Engineer: This site mixes exposed hydrocarbon with charged side chains, so a binder must cover the greasy patches without burying an unpaired charge. The target is the phenylalanyl-tRNA synthetase alpha subunit from Cytophagales.

Target sequence: MMSSKNSFEEVEKLLQEVGAKIEELIAKAAEATGEAQIEIEKKIKDLNLNKESLEKEFQKRKQSFEKSYNENFKNAEPDFLKSRDHVVLAFHHLVQAVKSVFSK

Starting two-helix minibinder: SSEEEFFRKLLKLLRKLLELLDALIEEVEIRKKGKSEEEIEKIAEKVAEAAEEAAEEYEDFVERIEKEEKENQ

Backbone model:
């Protein structure tokens, strides 16, 4: 079929890897003590929330793509285009959260 | 196609994010083990570089997508 289905699978794989590394960060932060632990956990919580938002928007895009494909791209194109913008915006927030962790 | 470009850019951004998360994991390990201030400064710089690379890639991606949307109107 089209390479877009393989591309969705590749993105899902990388998102799973992102989630696994965030879980590793959480576990390592739990081993820290004192004020350093609180600061690390706060930063990781923001990253995790933004990663979950990105996963949610990407799943919406996948569902919209599957609907469009089943309808031969006649009826779902506006939803598919909107989901693209939502994924981009969710990724923007994730990148900004990361940058704020290292500001100053 | 614009869809293939979208996926290629998204995958590239996710790979940059993974590199950044790896650097963050290393920073947490170094800070927990009480490493020297020099080692902490070095890893903090590596993390800052990875974060800037991800932000630059994202901004280039957004500019390109906005340009393509205007051209397709």
């Amino acid at each position: 079929m089209m390479s877009s289905k393989n591309s969705f699978e590749e993105v899902e794989k990388l998102l799973q890897e992102v989630g696994a590394k965030i879980e590793e960060l959480i576990a390592k932060a739990a081993e820290a003590t004192g004020e350093a632990q609180i600061e690390i956990e706060k930063k990781i919580k923001d990253l995790n929330l933004n990663k979950e938002s990105l996963e949610k928007e990407f799943q919406k895009r996948k569902q919209s793509f599957e609907k469009s494909y089943n309808e031969n791209f006649k009826n779902a194109e506006p939803d598919f285009l909107k989901s693209r913008d939502h994924v981009v915006l969710a990724f923007h927030h994730l990148v900004q959260a990361v940058k704020s962790v290292f500001s100053k | 196609s614009s869809e293939e470009e979208f996926f290629r850019k998204l995958l590239k951004l996710l790979r940059k994010l993974l590199e950044l998360l790896d650097a963050l994991i290393e920073e947490v390990e170094i800070r927990k083990k009480g490493k020297s201030e020099e080692e902490i400064e070095k890893i903090a710089e590596k993390v800052a570089e990875a974060a800037e690379e991800a932000a630059e890639e994202y901004e280039d991606f957004v500019e390109r997508i906005e340009k393509e949307e205007k051209e397709n109107q």

Analyst: Every structure and binding verdict here comes from modeling rather than measurement. Each candidate is compared with the incumbent, the best design so far.

Engineer: What happens with L18Y, E29L and V47A?

Analyst: They are predicted to be severely damaging. Originally, the binder's first helix sets Leu18 against target Val18 and pairs Glu29 with target Lys28, while second-helix Val47 meets target Phe102. The candidate has no reliable placement, so the cause stays unresolved.

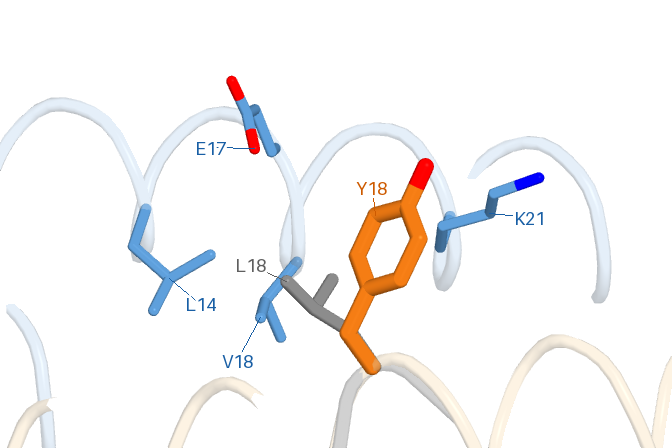
L18Y is shown near target Glu17, Val18 and Lys21, with old side chains gray, new ones orange and target residues blue. Dashes in these pictures mark polar contacts in a single prediction; a bond that most other predictions lack is treated as absent in the text.

Engineer: And E3K, F6Y and E59R?

Analyst: That is a far poorer predicted binder, again without a dependable pose. Binder Glu3 and Phe6 originally contact target Arg61, and lysine at position 3 could turn attraction into repulsion. Binder Glu59 has no consistent partner.

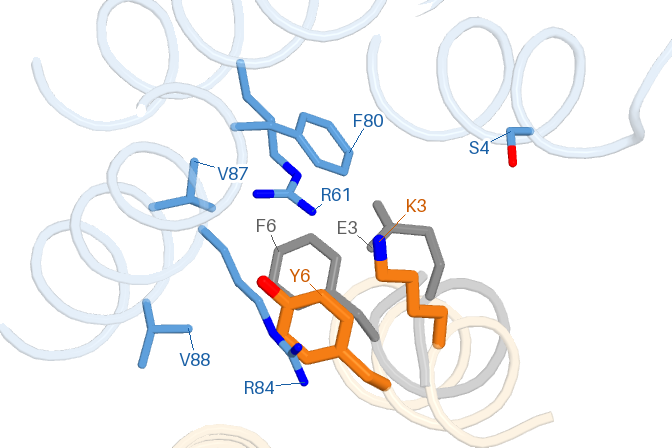
F6Y and E3K are overlaid on the earlier pose near target Arg61, Phe80 and Arg84.

Engineer: How about F7L, L11I and A51E?

Analyst: They are expected to enhance affinity, making this the incumbent. On the first helix, the smaller Leu7 trades target Val11 and Phe58 for Ser4, and branched Ile11 adds target Ser7. Second-helix Glu51 settles against target Lys99. Better fit is plausible, but the credit is shared.

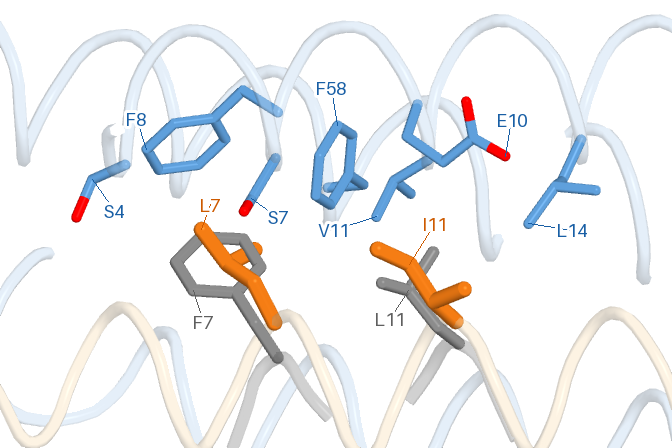
F7L and L11I appear beside target Ser4, Ser7, Phe8 and Val11.

Engineer: What of L13A, E27Q and K33E?

Analyst: These are predicted to be tolerated, with no gain, so the incumbent stays. Binder Ala13 still reaches target Phe91, suggesting leucine's length is dispensable. Position 27 loses only a glancing contact, and loop position 33 has no steady one.

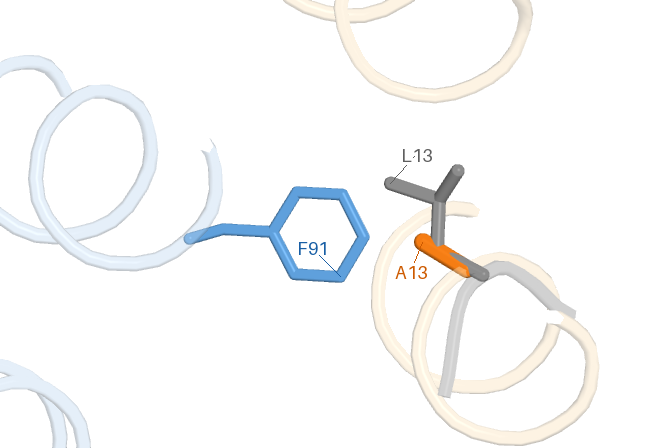
L13A is drawn with target Phe91.

Engineer: Suppose we take E4M, L14M and R15E?

Analyst: Predicted affinity is essentially unchanged, as is the incumbent. Binder Met4 adds target Ser3, and Met14 keeps hydrophobic contact, exchanging target Val11 for Val18. Binder Glu15 forfeits arginine's salt bridge to target Glu10, so that pair seems expendable here.

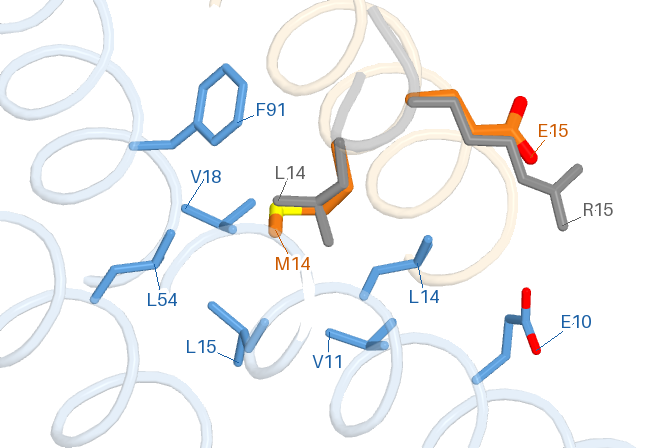
L14M and R15E are shown near target Glu10, Val11, Leu14 and Val18.

Engineer: And L7I, L10A and R15A?

Analyst: The candidate is a poorer predicted binder. Binder Ile7 swaps target Ser4 for Phe58, and Ala15 loses its contacts. Ala10 gives up target Val11 and Val87, though it gains Phe91. Shortening this central leucine may leave hydrophobic surface underfilled.

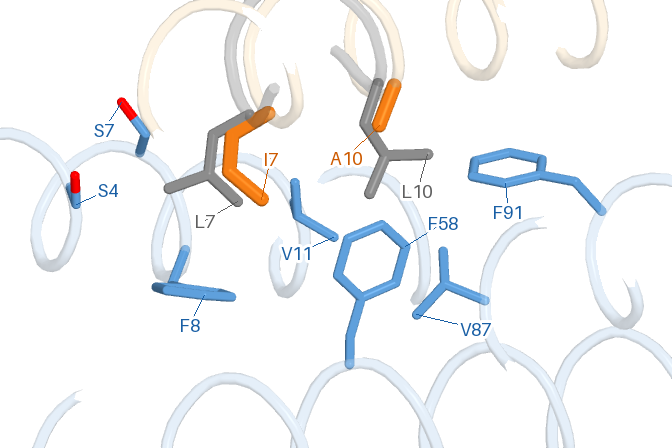
L7I and L10A appear among target Phe8, Val11, Phe58 and Val87.

Engineer: What do L21I, K32L and E57A do?

Analyst: They are expected to reduce affinity. Midway along the binder's first helix, Ile21 loses target Val18 and Val98. At its end, Leu32 cannot keep lysine's salt bridge to target Glu31 or hydrogen bond to the Lys28 backbone. Either loss could matter; binder position 57 makes no steady contact.

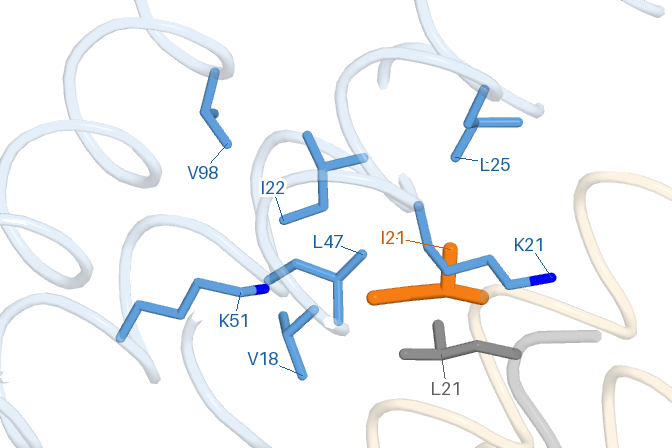
L21I is drawn near target Val18, Lys21, Ile22 and Val98.

Engineer: How do E3D and L21A fare?

Analyst: The pair is predicted to be damaging. The shorter Asp3 keeps the bridge to target Arg61 but loses Arg84, while Ala21 retains only target Lys21. The binder shifts, perhaps because both side chains have less reach.

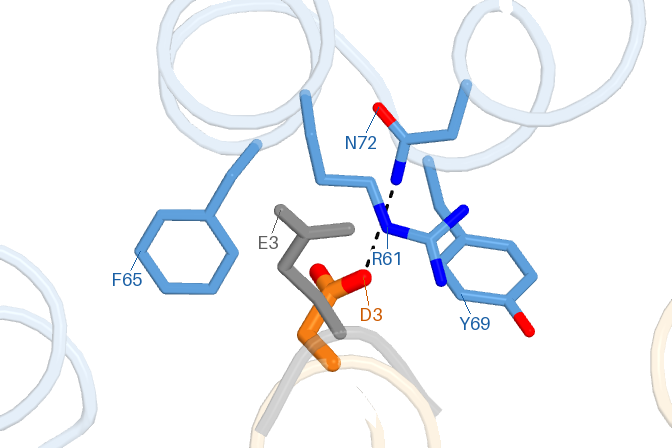
E3D is shown near target Arg61 and Phe65, with the old binder overlaid on the new pose.

Engineer: What about R15S, L20Q and Y58M?

Analyst: Together they make a poorer predicted binder. Binder Ser15 loses the bridge to target Glu10, polar Gln20 leaves target Val98, and second-helix Met58 abandons target Val88 and His92. The pose moves, possibly for want of nonpolar packing.

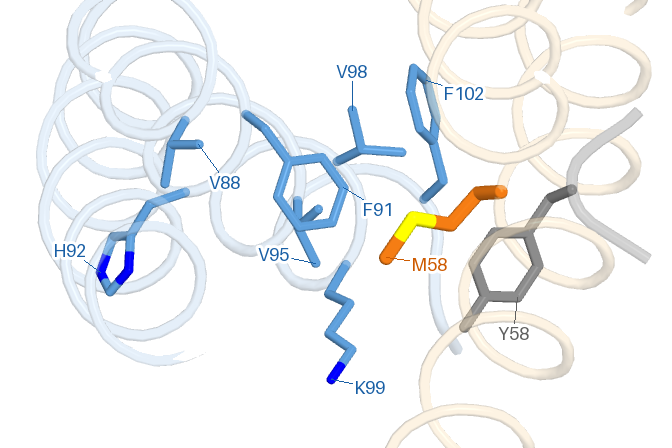
Y58M appears with target Val88, Phe91 and His92.

Engineer: And L18H, L21T and L24Y?

Analyst: This set is predicted to be advantageous and becomes the incumbent. The binder repositions: His18 adds target Lys21, and Thr21 trades target Val18 and Val98 for Leu25 and Leu47. Tyr24 leaves target Val98 and Phe102 for Leu25, Ile40, Lys43 and Leu47. These partly polar side chains may suit a patch mixing lysines with hydrocarbon, though none is tested alone.

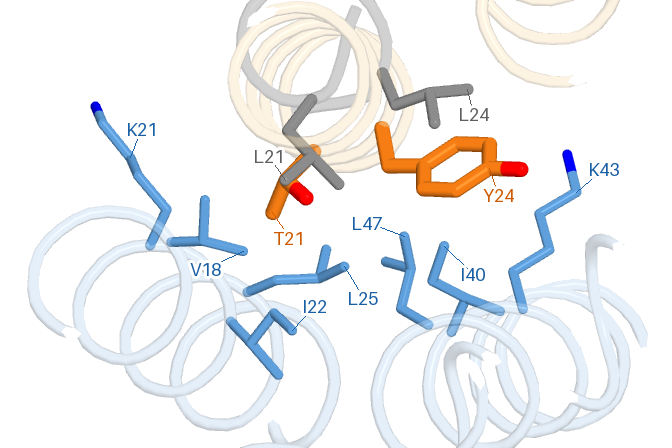
L21T and L24Y are shown among target Ile22, Leu25, Ile40, Lys43 and Leu47.

Engineer: What follows from F6G, D22Q and A55W?

Analyst: They are expected to reduce affinity sharply. Binder Gly6 loses the ring's packing on target Glu57 and Arg61, and glycine may loosen the helix. Gln22 replaces a salt bridge to target Lys21 with a hydrogen bond. Bulky Trp55 finds no steady partner, and the binder shifts.

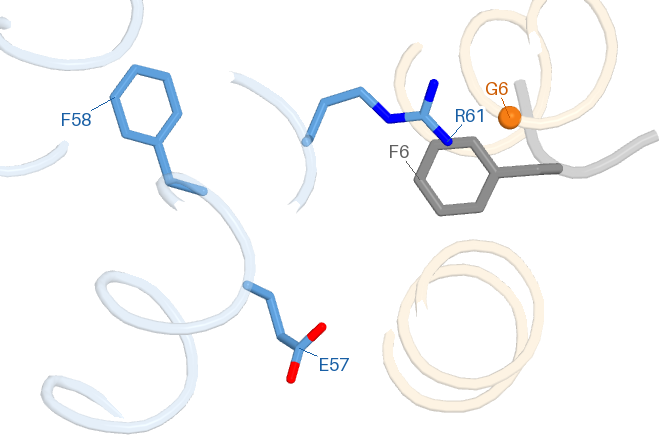
F6G is drawn beside target Glu57, Phe58 and Arg61.

Engineer: How about E51K and F61L?

Analyst: The result is a much poorer predicted binder. On the second helix, Leu61 only grazes target Leu54, which phenylalanine rests against. Lys51 loses a faint contact with target Lys43 and might repel it. These small contact changes don't fully explain the drop.

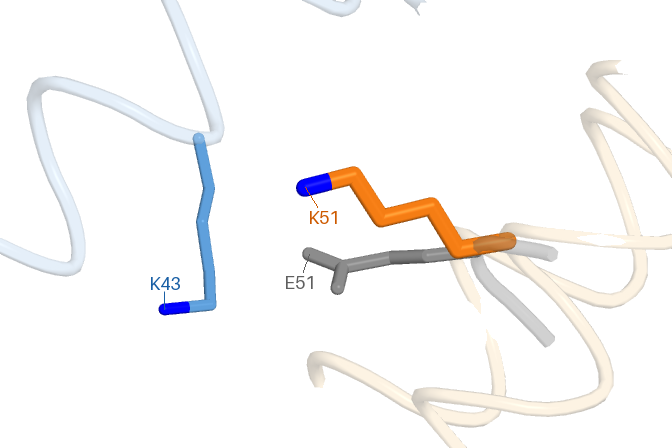
E51K is shown with target Lys43.

Engineer: And I11L, E59Y and F61I?

Analyst: They are predicted to be highly damaging. Binder Leu11 loses target Ser7 and Leu14, Tyr59 finds no partner, and Ile61 leaves target Leu54. Both replacements of binder Phe61 accompany large drops, suggesting its ring matters, although neither is isolated.

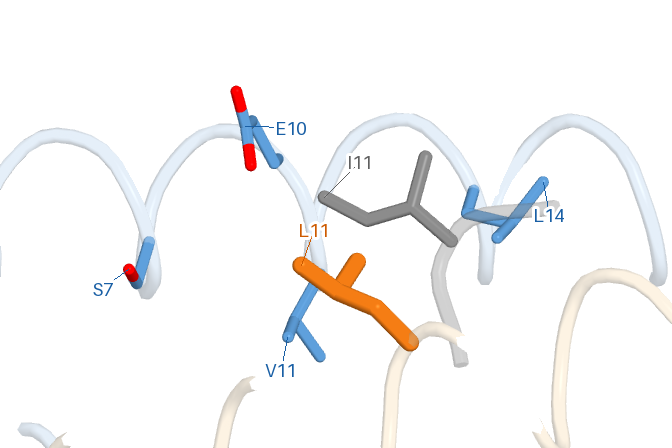
I11L appears near target Ser7, Glu10, Val11 and Leu14.

Engineer: What do S2Q and L13A bring?

Analyst: They give a better predicted binder, which becomes the incumbent. Gln2, at the binder's tip, brushes target Arg61, and Ala13 keeps target Leu54. Binder Leu14 gains target Leu54, and Leu17 gains Val18 and Leu47. Alanine may let the helix settle closer in this pose; its earlier neutral showing involves a different pose and companion edits.

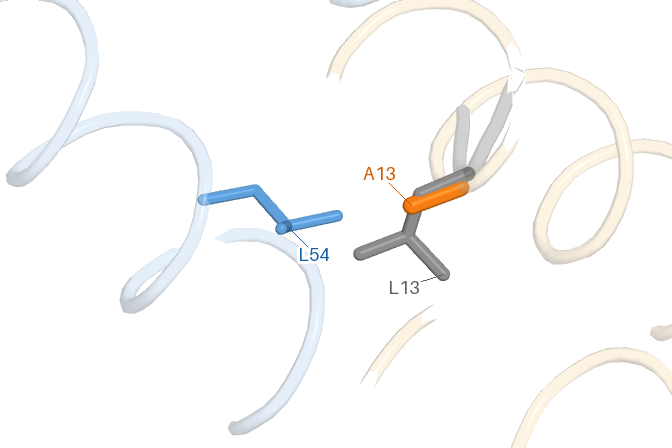
L13A is shown beside target Leu54, with the old binder overlaid on the new pose.

Engineer: What of R31I, R64Q and E68D?

Analyst: They are predicted to be tolerated, without displacing the incumbent. Binder Ile31 just grazes target Ala36, position 64 remains unengaged, and Asp68 preserves the salt bridge to target Arg61. Either acid apparently serves there.

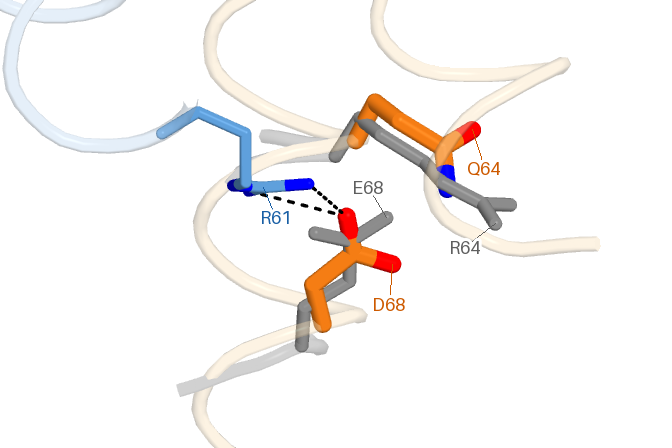
E68D and R64Q are drawn with target Arg61.

Engineer: And Y24L and Y58K?

Analyst: These are expected to reduce affinity. Binder Leu24 keeps tyrosine's partners, but Lys58 retains only target Asn50, losing Leu54, Val87, Val88 and a hydrogen bond to Ser53. That points to position 58, where a broad ring with a hydroxyl seems to suit the mixed surface.

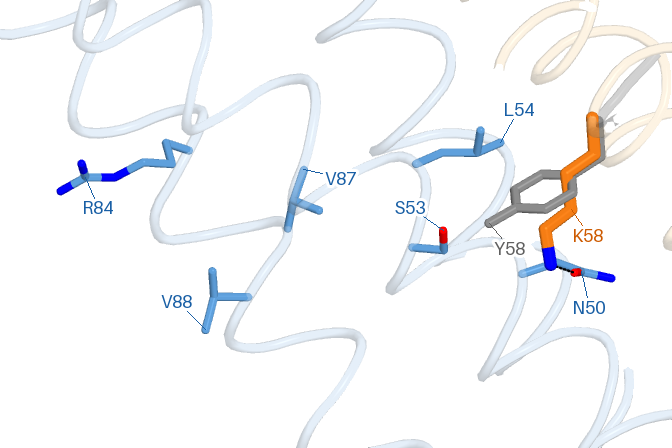
Y58K appears among target Asn50, Ser53, Leu54, Val87 and Val88.

Engineer: Which design is best overall?

Analyst: The incumbent carrying S2Q, F7L, L11I, L13A, L18H, L21T, L24Y and A51E. It is a far better predicted binder than the start, with a confidently modeled interface.

Final sequence: SQEEEFLRKLIKALRKLHELTDAYIEEVEIRKKGKSEEEIEKIAEKVAEAEEEAAEEYEDFVERIEKEEKENQ

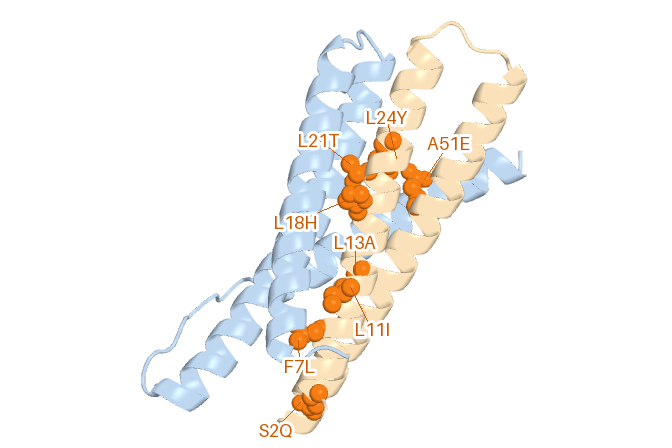
The final complex shows the target in pale blue, the binder in pale orange and changed side chains as orange spheres.

Engineer: So what does this target want?

Analyst: The predictions favor a hydrophobic stripe on the binder's first helix: Leu7, Leu10, Ile11, Leu14 and Leu17, covering target Phe8, Val11, Leu14, Val18 and Leu54, with a small residue at 13. Further along, they favor binder His18, Thr21 and Tyr24 together, spanning target Lys21, Leu25 and Leu47. Binder rings appear valuable too: Phe6 against target Arg61, and Tyr58 and Phe61 around target Leu54. At the edges, binder acids at 22, 29 and 68 pair with target Lys21, Lys28 and Arg61.

They disfavor removing those rings, shrinking binder Leu10, or putting lysine opposite the target's positive charges. Since every candidate combines edits, each single-position preference remains an inference.